# A nanobody against a DUF4177 domain-containing protein

Our target was a DUF4177 domain-containing protein from Geodermatophilaceae.

Target sequence: MPAPARAPGLGGLGWATGYRLGVPTWEYASVITANDAESQRAGVSVKLPGGQSERQQGDTSSVLNRLGSEGWELVSYHSSGAGTWGFEQFWLKRQSGS

Starting nanobody, numbered sequentially along the chain: EVQLVESGGGLVQPGGSLRLSCAASGSIDDVFASAWYRQAPGKGRELVAGILDSGRTNYADSVKGRFTISRDNAKNTLYLQMNSLRPEDTAVYYCAFLASGEGSVGWTFYWGQGTLVTVSS

Predicted starting complex, target first:
């Protein structure tokens, strides 16, 4: 007697019911900040996929938390300096779908 | 493939003036900060002056009141006006941009080749 080759309903049902499962892809964003050791407010800019950068008002934490609420995950951090200025760059990723 | 080219260096007497220029070429999406550095023989590279995209400036104490940094955003050109020059200002001057180029996902430092300034009688 032939046995069922596998459990076919769950796999077929998933894609047959309109699941949009594709090959996972990633997209990347970055955040760069500047601060002055004396008392300068941080400059913050965000670069999203598509190549355009956007200046931000507010602190670094609120920018990162907003990106987190949009599905971005912090994956790398870099710091550098120029005189009294400190620079920090944050790299983020999220799954782009498909 | 952002490229920076400095010009305006040379030999000048103490008390004289020079104006350095740094022209950026290539596809630039954004310049977050730019600066002039200098390196005298046998010494480390030091910041001379910087300017943020906001227009805020920062100067080394040794050049305050004598040097002025400025940027022309339309031309992506950085300037350093150097007045009341002294022998200790002798160095190779480098421009640097903290910039995002076409196709880049972030910002990185780009450096020029340097221009020699010699202050001597």
């Amino acid at each position: 007697m032939p046995a069922p080759a596998r459990a076919p309903g769950l796999g077929g049902l998933g894609w047959a019911t309109g699941y949009r499962l594709g090959v996972p892809t990633w997209e990347y964003a970055s955040v760069i900040t500047a601060n002055d050791a004396e008392s300068q407010r941080a400059g913050v800019s965000v670069k999203l996929p598509g190549g355009q950068s956007e200046r931000q008002q507010g602190d670094t934490s609120s920018v990162l938390n907003r990106l987190g609420s949009e599905g971005w995950e912090l994956v790398s951090y870099h710091s550098s300096g120029a005189g009294t200025w400190g620079f920090e760059q944050f790299w983020l990723k999220r799954q782009s779908g498909s | 493939e952002v490229q920076l080219v400095e010009s305006g260096g040379g030999l000048v007497q103490p008390g004289g003036s020079l104006r350095l220029s740094c022209a950026a070429s290539g596809s630039i999406d954004d310049v977050f900060a730019s600066a002039w550095y200098r390196q005298a023989p046998g010494k480390g590279r030091e910041l001379v002056a910087g300017i943020l995209d906001s227009g805020r400036t920062n100067y080394a104490d040794s050049v305050k009141g004598r040097f002025t940094i400025s940027r022309d955003n339309a031309k992506n050109t950085l300037y350093l006006q150097m007045n009341s020059l002294r022998p200790e200002d002798t160095a190779v001057y480098y421009c640097a941009f903290l910039a995002s180029g076409e196709g880049s996902v972030g910002w990185t430092f780009y450096w020029g080749q340097g221009t020699l300034v010699t202050v001597s009688s």

Every structure and binding outcome here is a computer prediction, not a measurement.

## CDR1 and CDR2 against the target's strands

We began with L52F, in the binder's CDR2, where leucine rested against the target's Ala34, Trp85 and Phe87. For this variant, the predicted affinity declined. Phenylalanine kept Ala34 and Trp85 but lost Phe87, and the binder shifted, suggesting that a rigid ring fitted less comfortably than leucine. We kept the starting sequence as the working design.

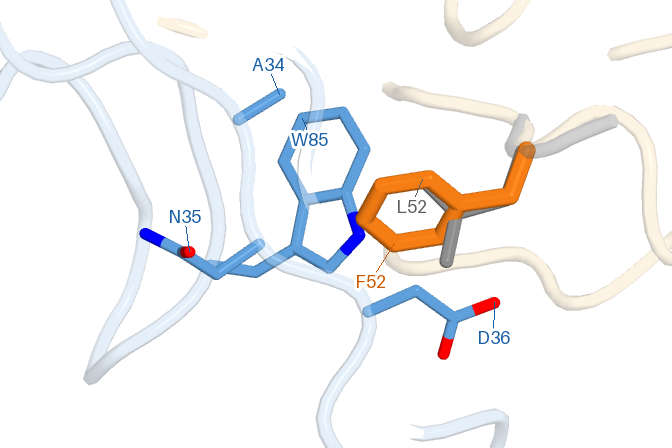
L52F beside target Ala34, Asp36 and Trp85, with the old binder laid onto the new pose, the old side chain gray, the new one orange and target residues blue. Each close-up shows one of several predicted models, with close polar atoms joined by dashes; a bond that most other predictions lack is treated as absent in the text.

Trial 2 paired F32W with L52V. The binder's Phe32, in CDR1, lay across target Ile32, Thr33, Ala34, Gly43, Ser45 and Phe87, a patch it partly shared with Leu52. There was reason to expect much weaker binding from this pair. Tryptophan reached only Ala34, Gly43 and Val44, while valine just grazed target Asp36. Both positions had let go of Phe87, a plausible cause, though we couldn't divide the blame.

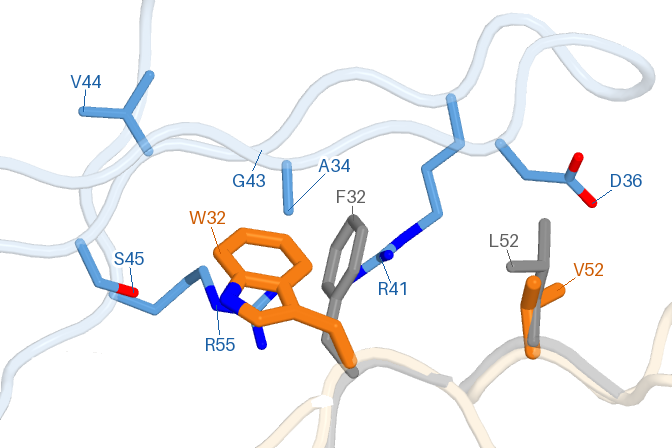
F32W and L52V near target Ala34, Asp36, Gly43 and Val44, with the old binder laid onto the new pose.

Next came D53Y, in CDR2, where the binder's aspartate formed a salt bridge with target Arg55. With this swap, the modelled complex seemed more tightly bound. Tyrosine lay against target Arg55 and Gly43 and hydrogen-bonded to the Gly43 backbone, while binder Arg56 found a salt bridge to target Glu38. A broad ring along an arginine may be worth more than an exposed charge pair, which competes with water. D53Y joined the working design.

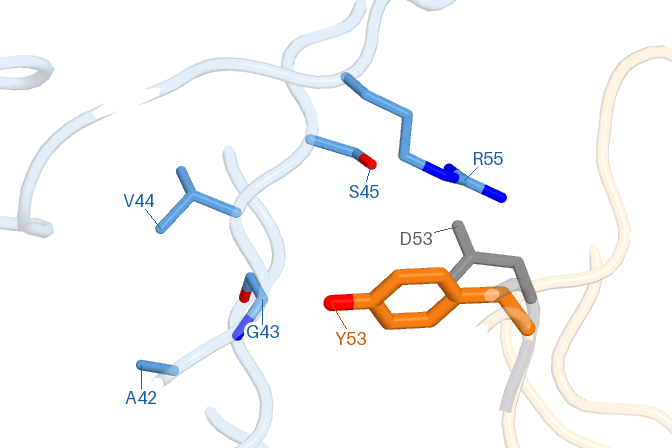
D53Y with target Gly43, Val44 and Arg55.

Trial 4 combined A33M in CDR1 with N58W in CDR2. The binder's Ala33 touched target Phe87, and its Asn58 met Trp85 and hydrogen-bonded to the Ala82 backbone. For this variant, we expected stronger binding than the working design's. Methionine spanned target Trp85 and Phe87, and tryptophan settled against Gly83 and Trp85 with a hydrogen bond to Thr84. The larger side chains probably buried more of this aromatic surface, although neither could claim the credit alone. Both were carried forward.

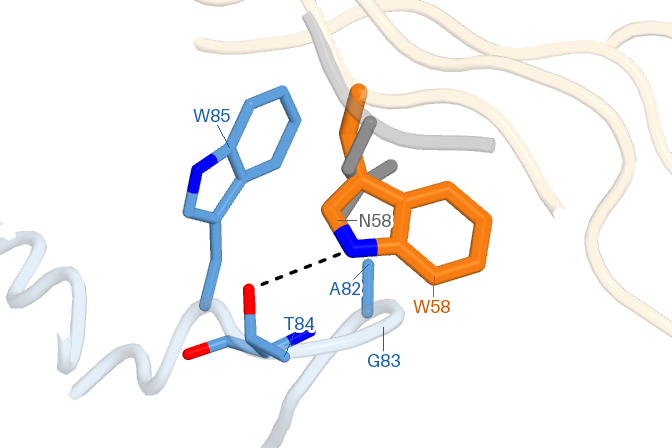
N58W with target Ala82, Gly83, Thr84 and Trp85.

Then came Y53D with G106V. The binder's Tyr53 leaned on target Gly43 and Arg55, while Gly106, in CDR3, only brushed Ser30, Gln89 and Trp91. The takeaway was that predicted binding deteriorated. Aspartate recovered its salt bridge to target Arg55 but gave up Gly43, and binder Asp30 lost its own bridge to Arg55. Valine merely skimmed target Trp91. This agreed with the earlier preference for tyrosine, though the valine may also have mattered. We dropped both swaps.

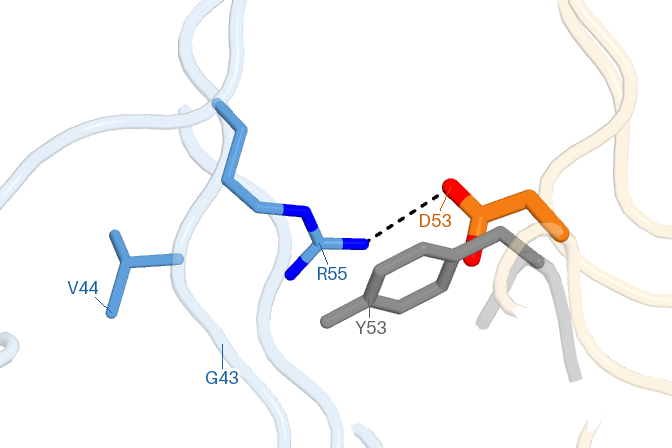
Y53D with target Gly43, Val44 and Arg55.

## CDR2 around the target's Trp85, and the CDR1 edge

Trial 6 was I51S, at a CDR2 isoleucine that made only glancing contact with target Trp85. Scoring suggested essentially unchanged binding. Serine was just as remote from Trp85, so this side chain probably contributed little to the interface. The working design kept its isoleucine.

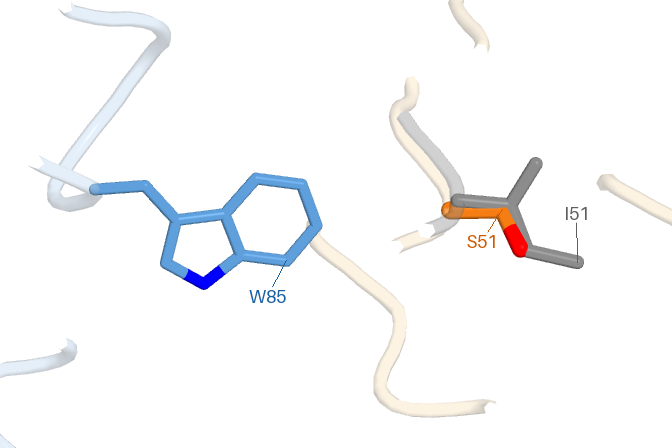
I51S with target Trp85.

Trial 7 brought together D29E and G50S. The binder's Asp29, in CDR1, formed a salt bridge with target Lys47, touched Gln52 and Ser53, and hydrogen-bonded to the Ser53 backbone. Gly50, in CDR2, hardly reached target Trp85. For this variant, the computed affinity fell sharply. Yet glutamate kept the salt bridge and bonded to the backbones of Gln52 and Ser53, and serine now rested against Trp85. The contacts didn't explain the loss, and neither swap was kept.

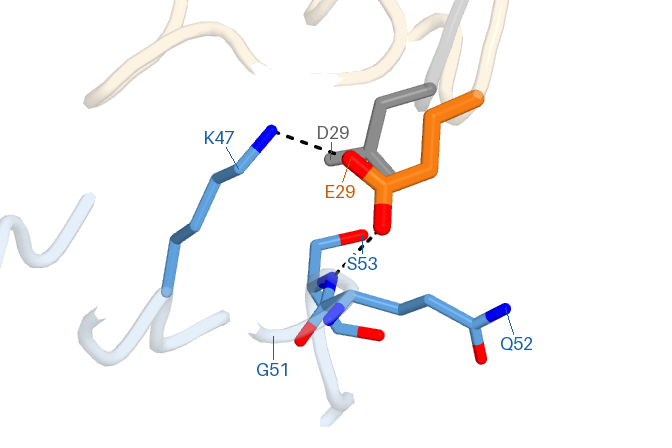
D29E with target Lys47, Gln52 and Ser53.

G50S appeared again, now with Y53F, replacing the binder's glycine at the fringe of target Trp85 and its tyrosine against Gly43 and Arg55. The predictions gave reason to expect weaker binding. Phenylalanine held the same partners as tyrosine, serine only grazed target Ala82 and Trp85, and binder Trp58 lost its hydrogen bond to Thr84. Having been in both pairs, the serine was a suspect, but the missing tyrosine hydroxyl could also have counted. The working design stood.

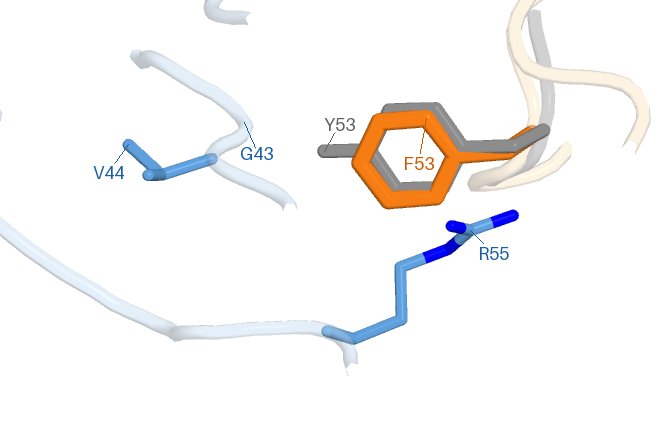
Y53F with target Gly43, Val44 and Arg55.

Trial 9 changed only that glycine by target Trp85, with G50R. The modelled complex seemed more loosely bound. Arginine made little contact with target Thr84 or Trp85, while binder Met33 came off Phe87 and binder Leu52 came off Trp85. Taken with the serine variants, this suggested that a side chain here disturbs its neighbors' packing for little return. Glycine stayed.

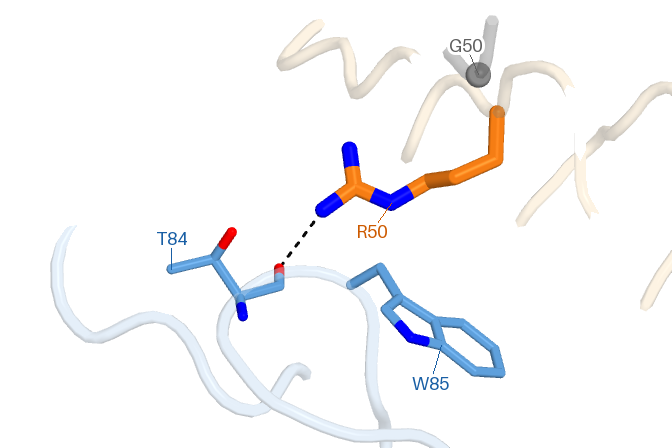
G50R with target Thr84 and Trp85.

Next was W58F. The binder's tryptophan covered target Gly83 and Trp85 and hydrogen-bonded to Thr84. For this variant, we expected binding weaker than the working design's. Phenylalanine touched target Ala82 and Trp85 but lost Gly83 and the hydrogen bond, and binder Met33 slipped off Trp85. This single swap suggested that tryptophan offered more than aromaticity, probably through its wider ring and its NH donor. We kept Trp58.

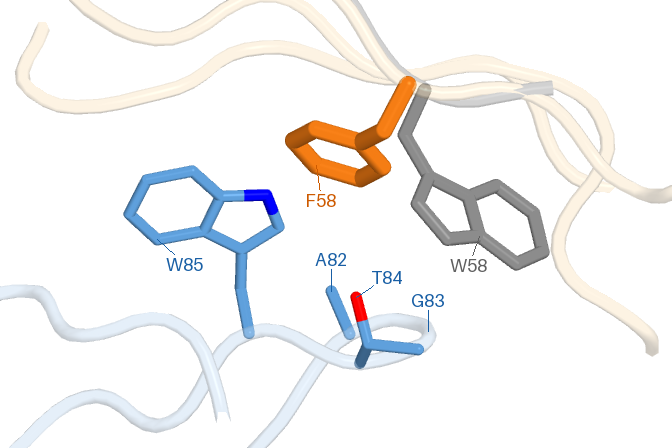
W58F with target Ala82, Gly83, Thr84 and Trp85.

## The surface around the target's Ile32 and Phe87

Trial 11 paired F32D with R56Q. In the working design, binder Phe32 sat on target Ile32, Thr33, Ala34 and Phe87, and binder Arg56, in CDR2, formed a salt bridge with Asp36. Here the takeaway was a steep drop in predicted binding. Aspartate turned to polar partners, hydrogen-bonding to target Ser45 and pairing with Arg55, while glutamine lay against target Arg41. The new polar contacts apparently couldn't repay the loss of nonpolar packing and the Asp36 bridge. Both swaps were discarded.

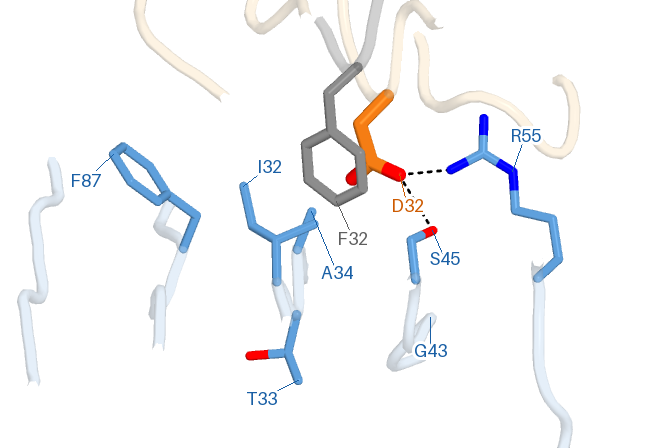
F32D with target Ile32, Ala34, Ser45, Arg55 and Phe87.

L52F then returned alongside W58I. The binder's Leu52 touched target Trp85 and Phe87, and its Trp58 engaged Gly83, Thr84 and Trp85. Scoring pointed to far poorer binding. Isoleucine retained only Trp85. The new phenylalanine reached Ala34, Trp85 and Phe87, but binder Phe32 lost Phe87, so the two rings may have competed for space. Losing tryptophan probably cost something too, as it had before. We kept neither swap.

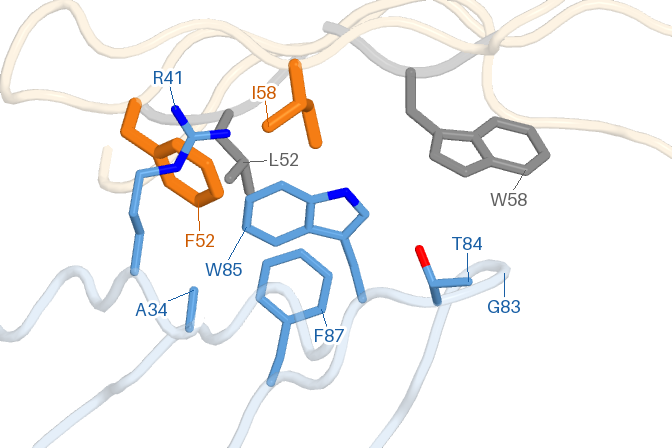
L52F and W58I with target Ala34, Gly83, Thr84, Trp85 and Phe87.

Trial 13 was F32P with L98V. The binder's Phe32 covered target Ile32 through Ala34 as well as Phe87, and Leu98, in CDR3, touched Ile32 and Phe87. For this variant, the predicted affinity declined steeply. Proline held only Ile32 and valine only Phe87. The binder shifted, and its Trp58 lost target Gly83 and Thr84. Shrinking both side chains probably left the patch underfilled, and proline may also have bent CDR1. The working design was unchanged.

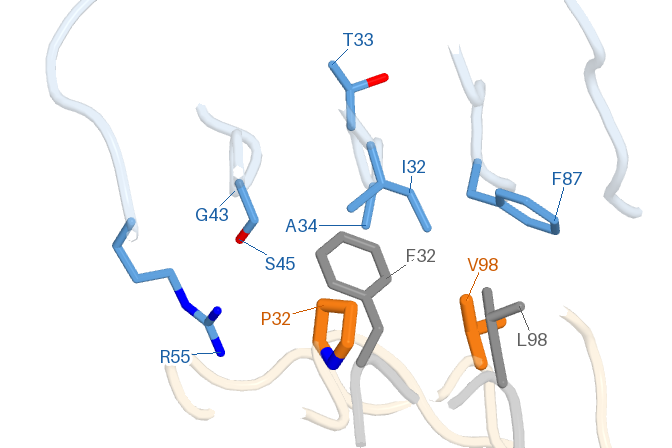
F32P and L98V with target Ile32, Thr33, Ala34 and Phe87.

Then we had M33D with F109M. The binder's Met33 bridged target Trp85 and Phe87, while Phe109, in CDR3, only skimmed Ser80. There was reason to expect far weaker binding. Aspartate scarcely reached Trp85, the new methionine had no lasting target contact, and binder Phe32 and Leu52 both lost Phe87. A carboxylate among these nonpolar groups was a likely culprit, since burying charge is costly, but Phe109 may also have been supporting its loop. Neither swap stayed.

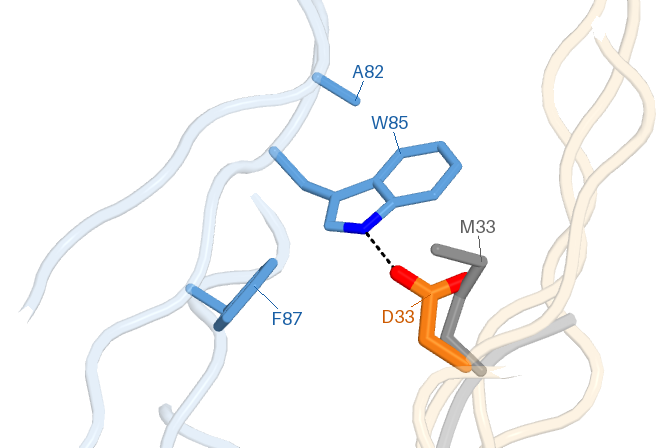
M33D with target Ala82, Trp85 and Phe87.

## Around the target's Lys47

Trial 15 combined D29S with Y53D. The binder's Asp29 paired with target Lys47 and engaged Gln52 and Ser53, and its Tyr53 lay against Gly43 and Arg55. With these swaps, the computed complex seemed more loosely bound. Serine managed only a hydrogen bond to Lys47. The new aspartate again paired with Arg55 as binder Asp30 lost that bridge, so the two acids may have been competing for one partner. Either swap could have contributed, and both were left behind.

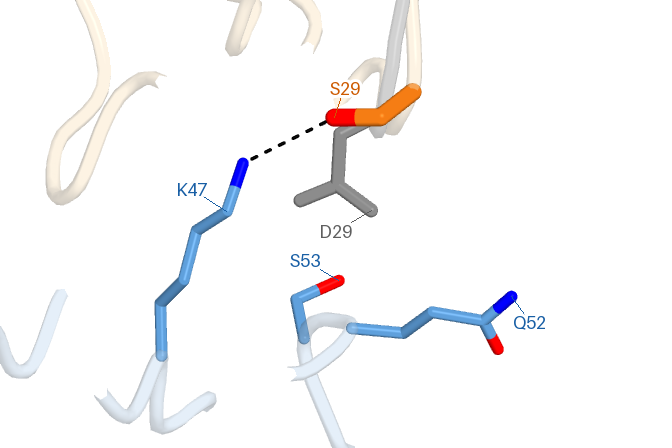
D29S with target Lys47, Gln52 and Ser53.

Trial 16 made the CDR3 swaps S104P and F109T. The binder's Ser104 hydrogen-bonded through its backbone to target Lys47, and Phe109 lightly touched Ser80. For this variant, we expected binding much weaker than the working design's. Proline only brushed target Lys47, Leu48 and Gly51, and threonine had no stable contact. The binder moved, and its Asp29 lost the Lys47 salt bridge. Proline restricts the backbone and has no amide hydrogen, so it may have reshaped CDR3, though removing Phe109 could have done so too. We kept neither.

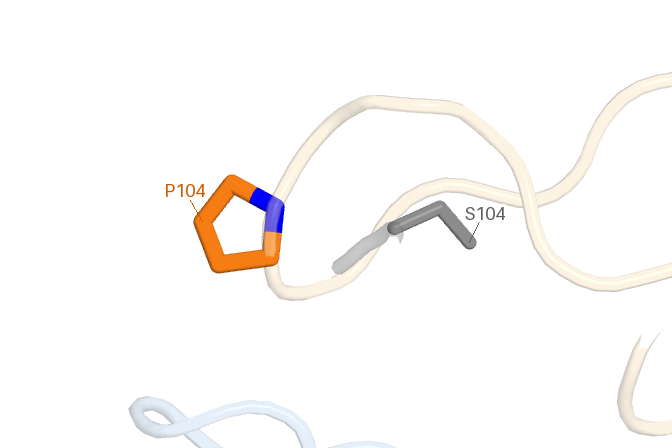
S104P, with the old binder laid onto the new pose and no target residue close enough to be drawn.

## What this target wants from a binder

The best design was the one from trial 4, carrying A33M, D53Y and N58W. It was predicted to bind far better than the starting nanobody, with a confidently modelled interface.

Final sequence: EVQLVESGGGLVQPGGSLRLSCAASGSIDDVFMSAWYRQAPGKGRELVAGILYSGRTWYADSVKGRFTISRDNAKNTLYLQMNSLRPEDTAVYYCAFLASGEGSVGWTFYWGQGTLVTVSS

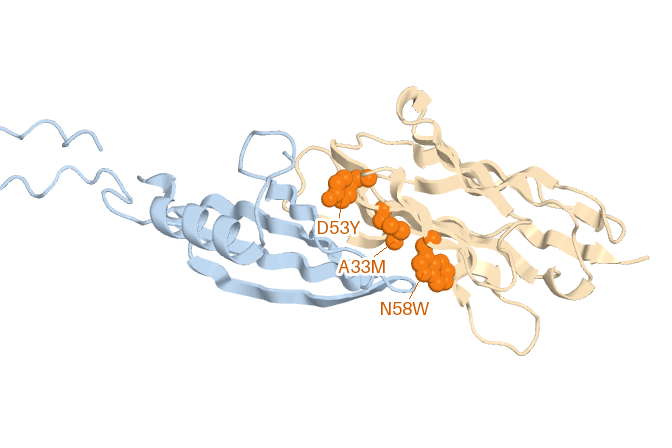
The whole final complex, with the target pale blue, the binder pale orange and the side chains that differ from the start as orange spheres.

So what did the predictions favor? Above all, they favored well-fitted nonpolar cover over the target's Ile32, Trp85 and Phe87, supplied by the binder's Phe32, Met33, Leu52 and Leu98. Beside that cluster, they preferred tryptophan at binder position 58, able to both pack and hydrogen-bond at the target's Gly83 to Trp85. At binder position 53, they preferred tyrosine against target Gly43 and Arg55 to a salt-bridging aspartate.

Around the edge, the favored design paired binder Asp29 with target Lys47, Asp30 with Arg55, and Arg56 with Asp36. Its CDR3 hydrogen-bonded to Lys47 through Ser100, Gly101 and Ser104. Binder Val105 met target Ser30 and Trp91, and binder Trp107 lay across the target's strands, though neither was ever swapped. Binder position 51 tolerated serine.

The predictions went against phenylalanine at binder position 52, smaller side chains at 58, and the side chains tried in place of Gly50. They also disfavored variants with an acid at 32 or 33, a proline at 32 or 104, or a replacement for Phe109, though those swaps always came in pairs and their separate costs remained uncertain.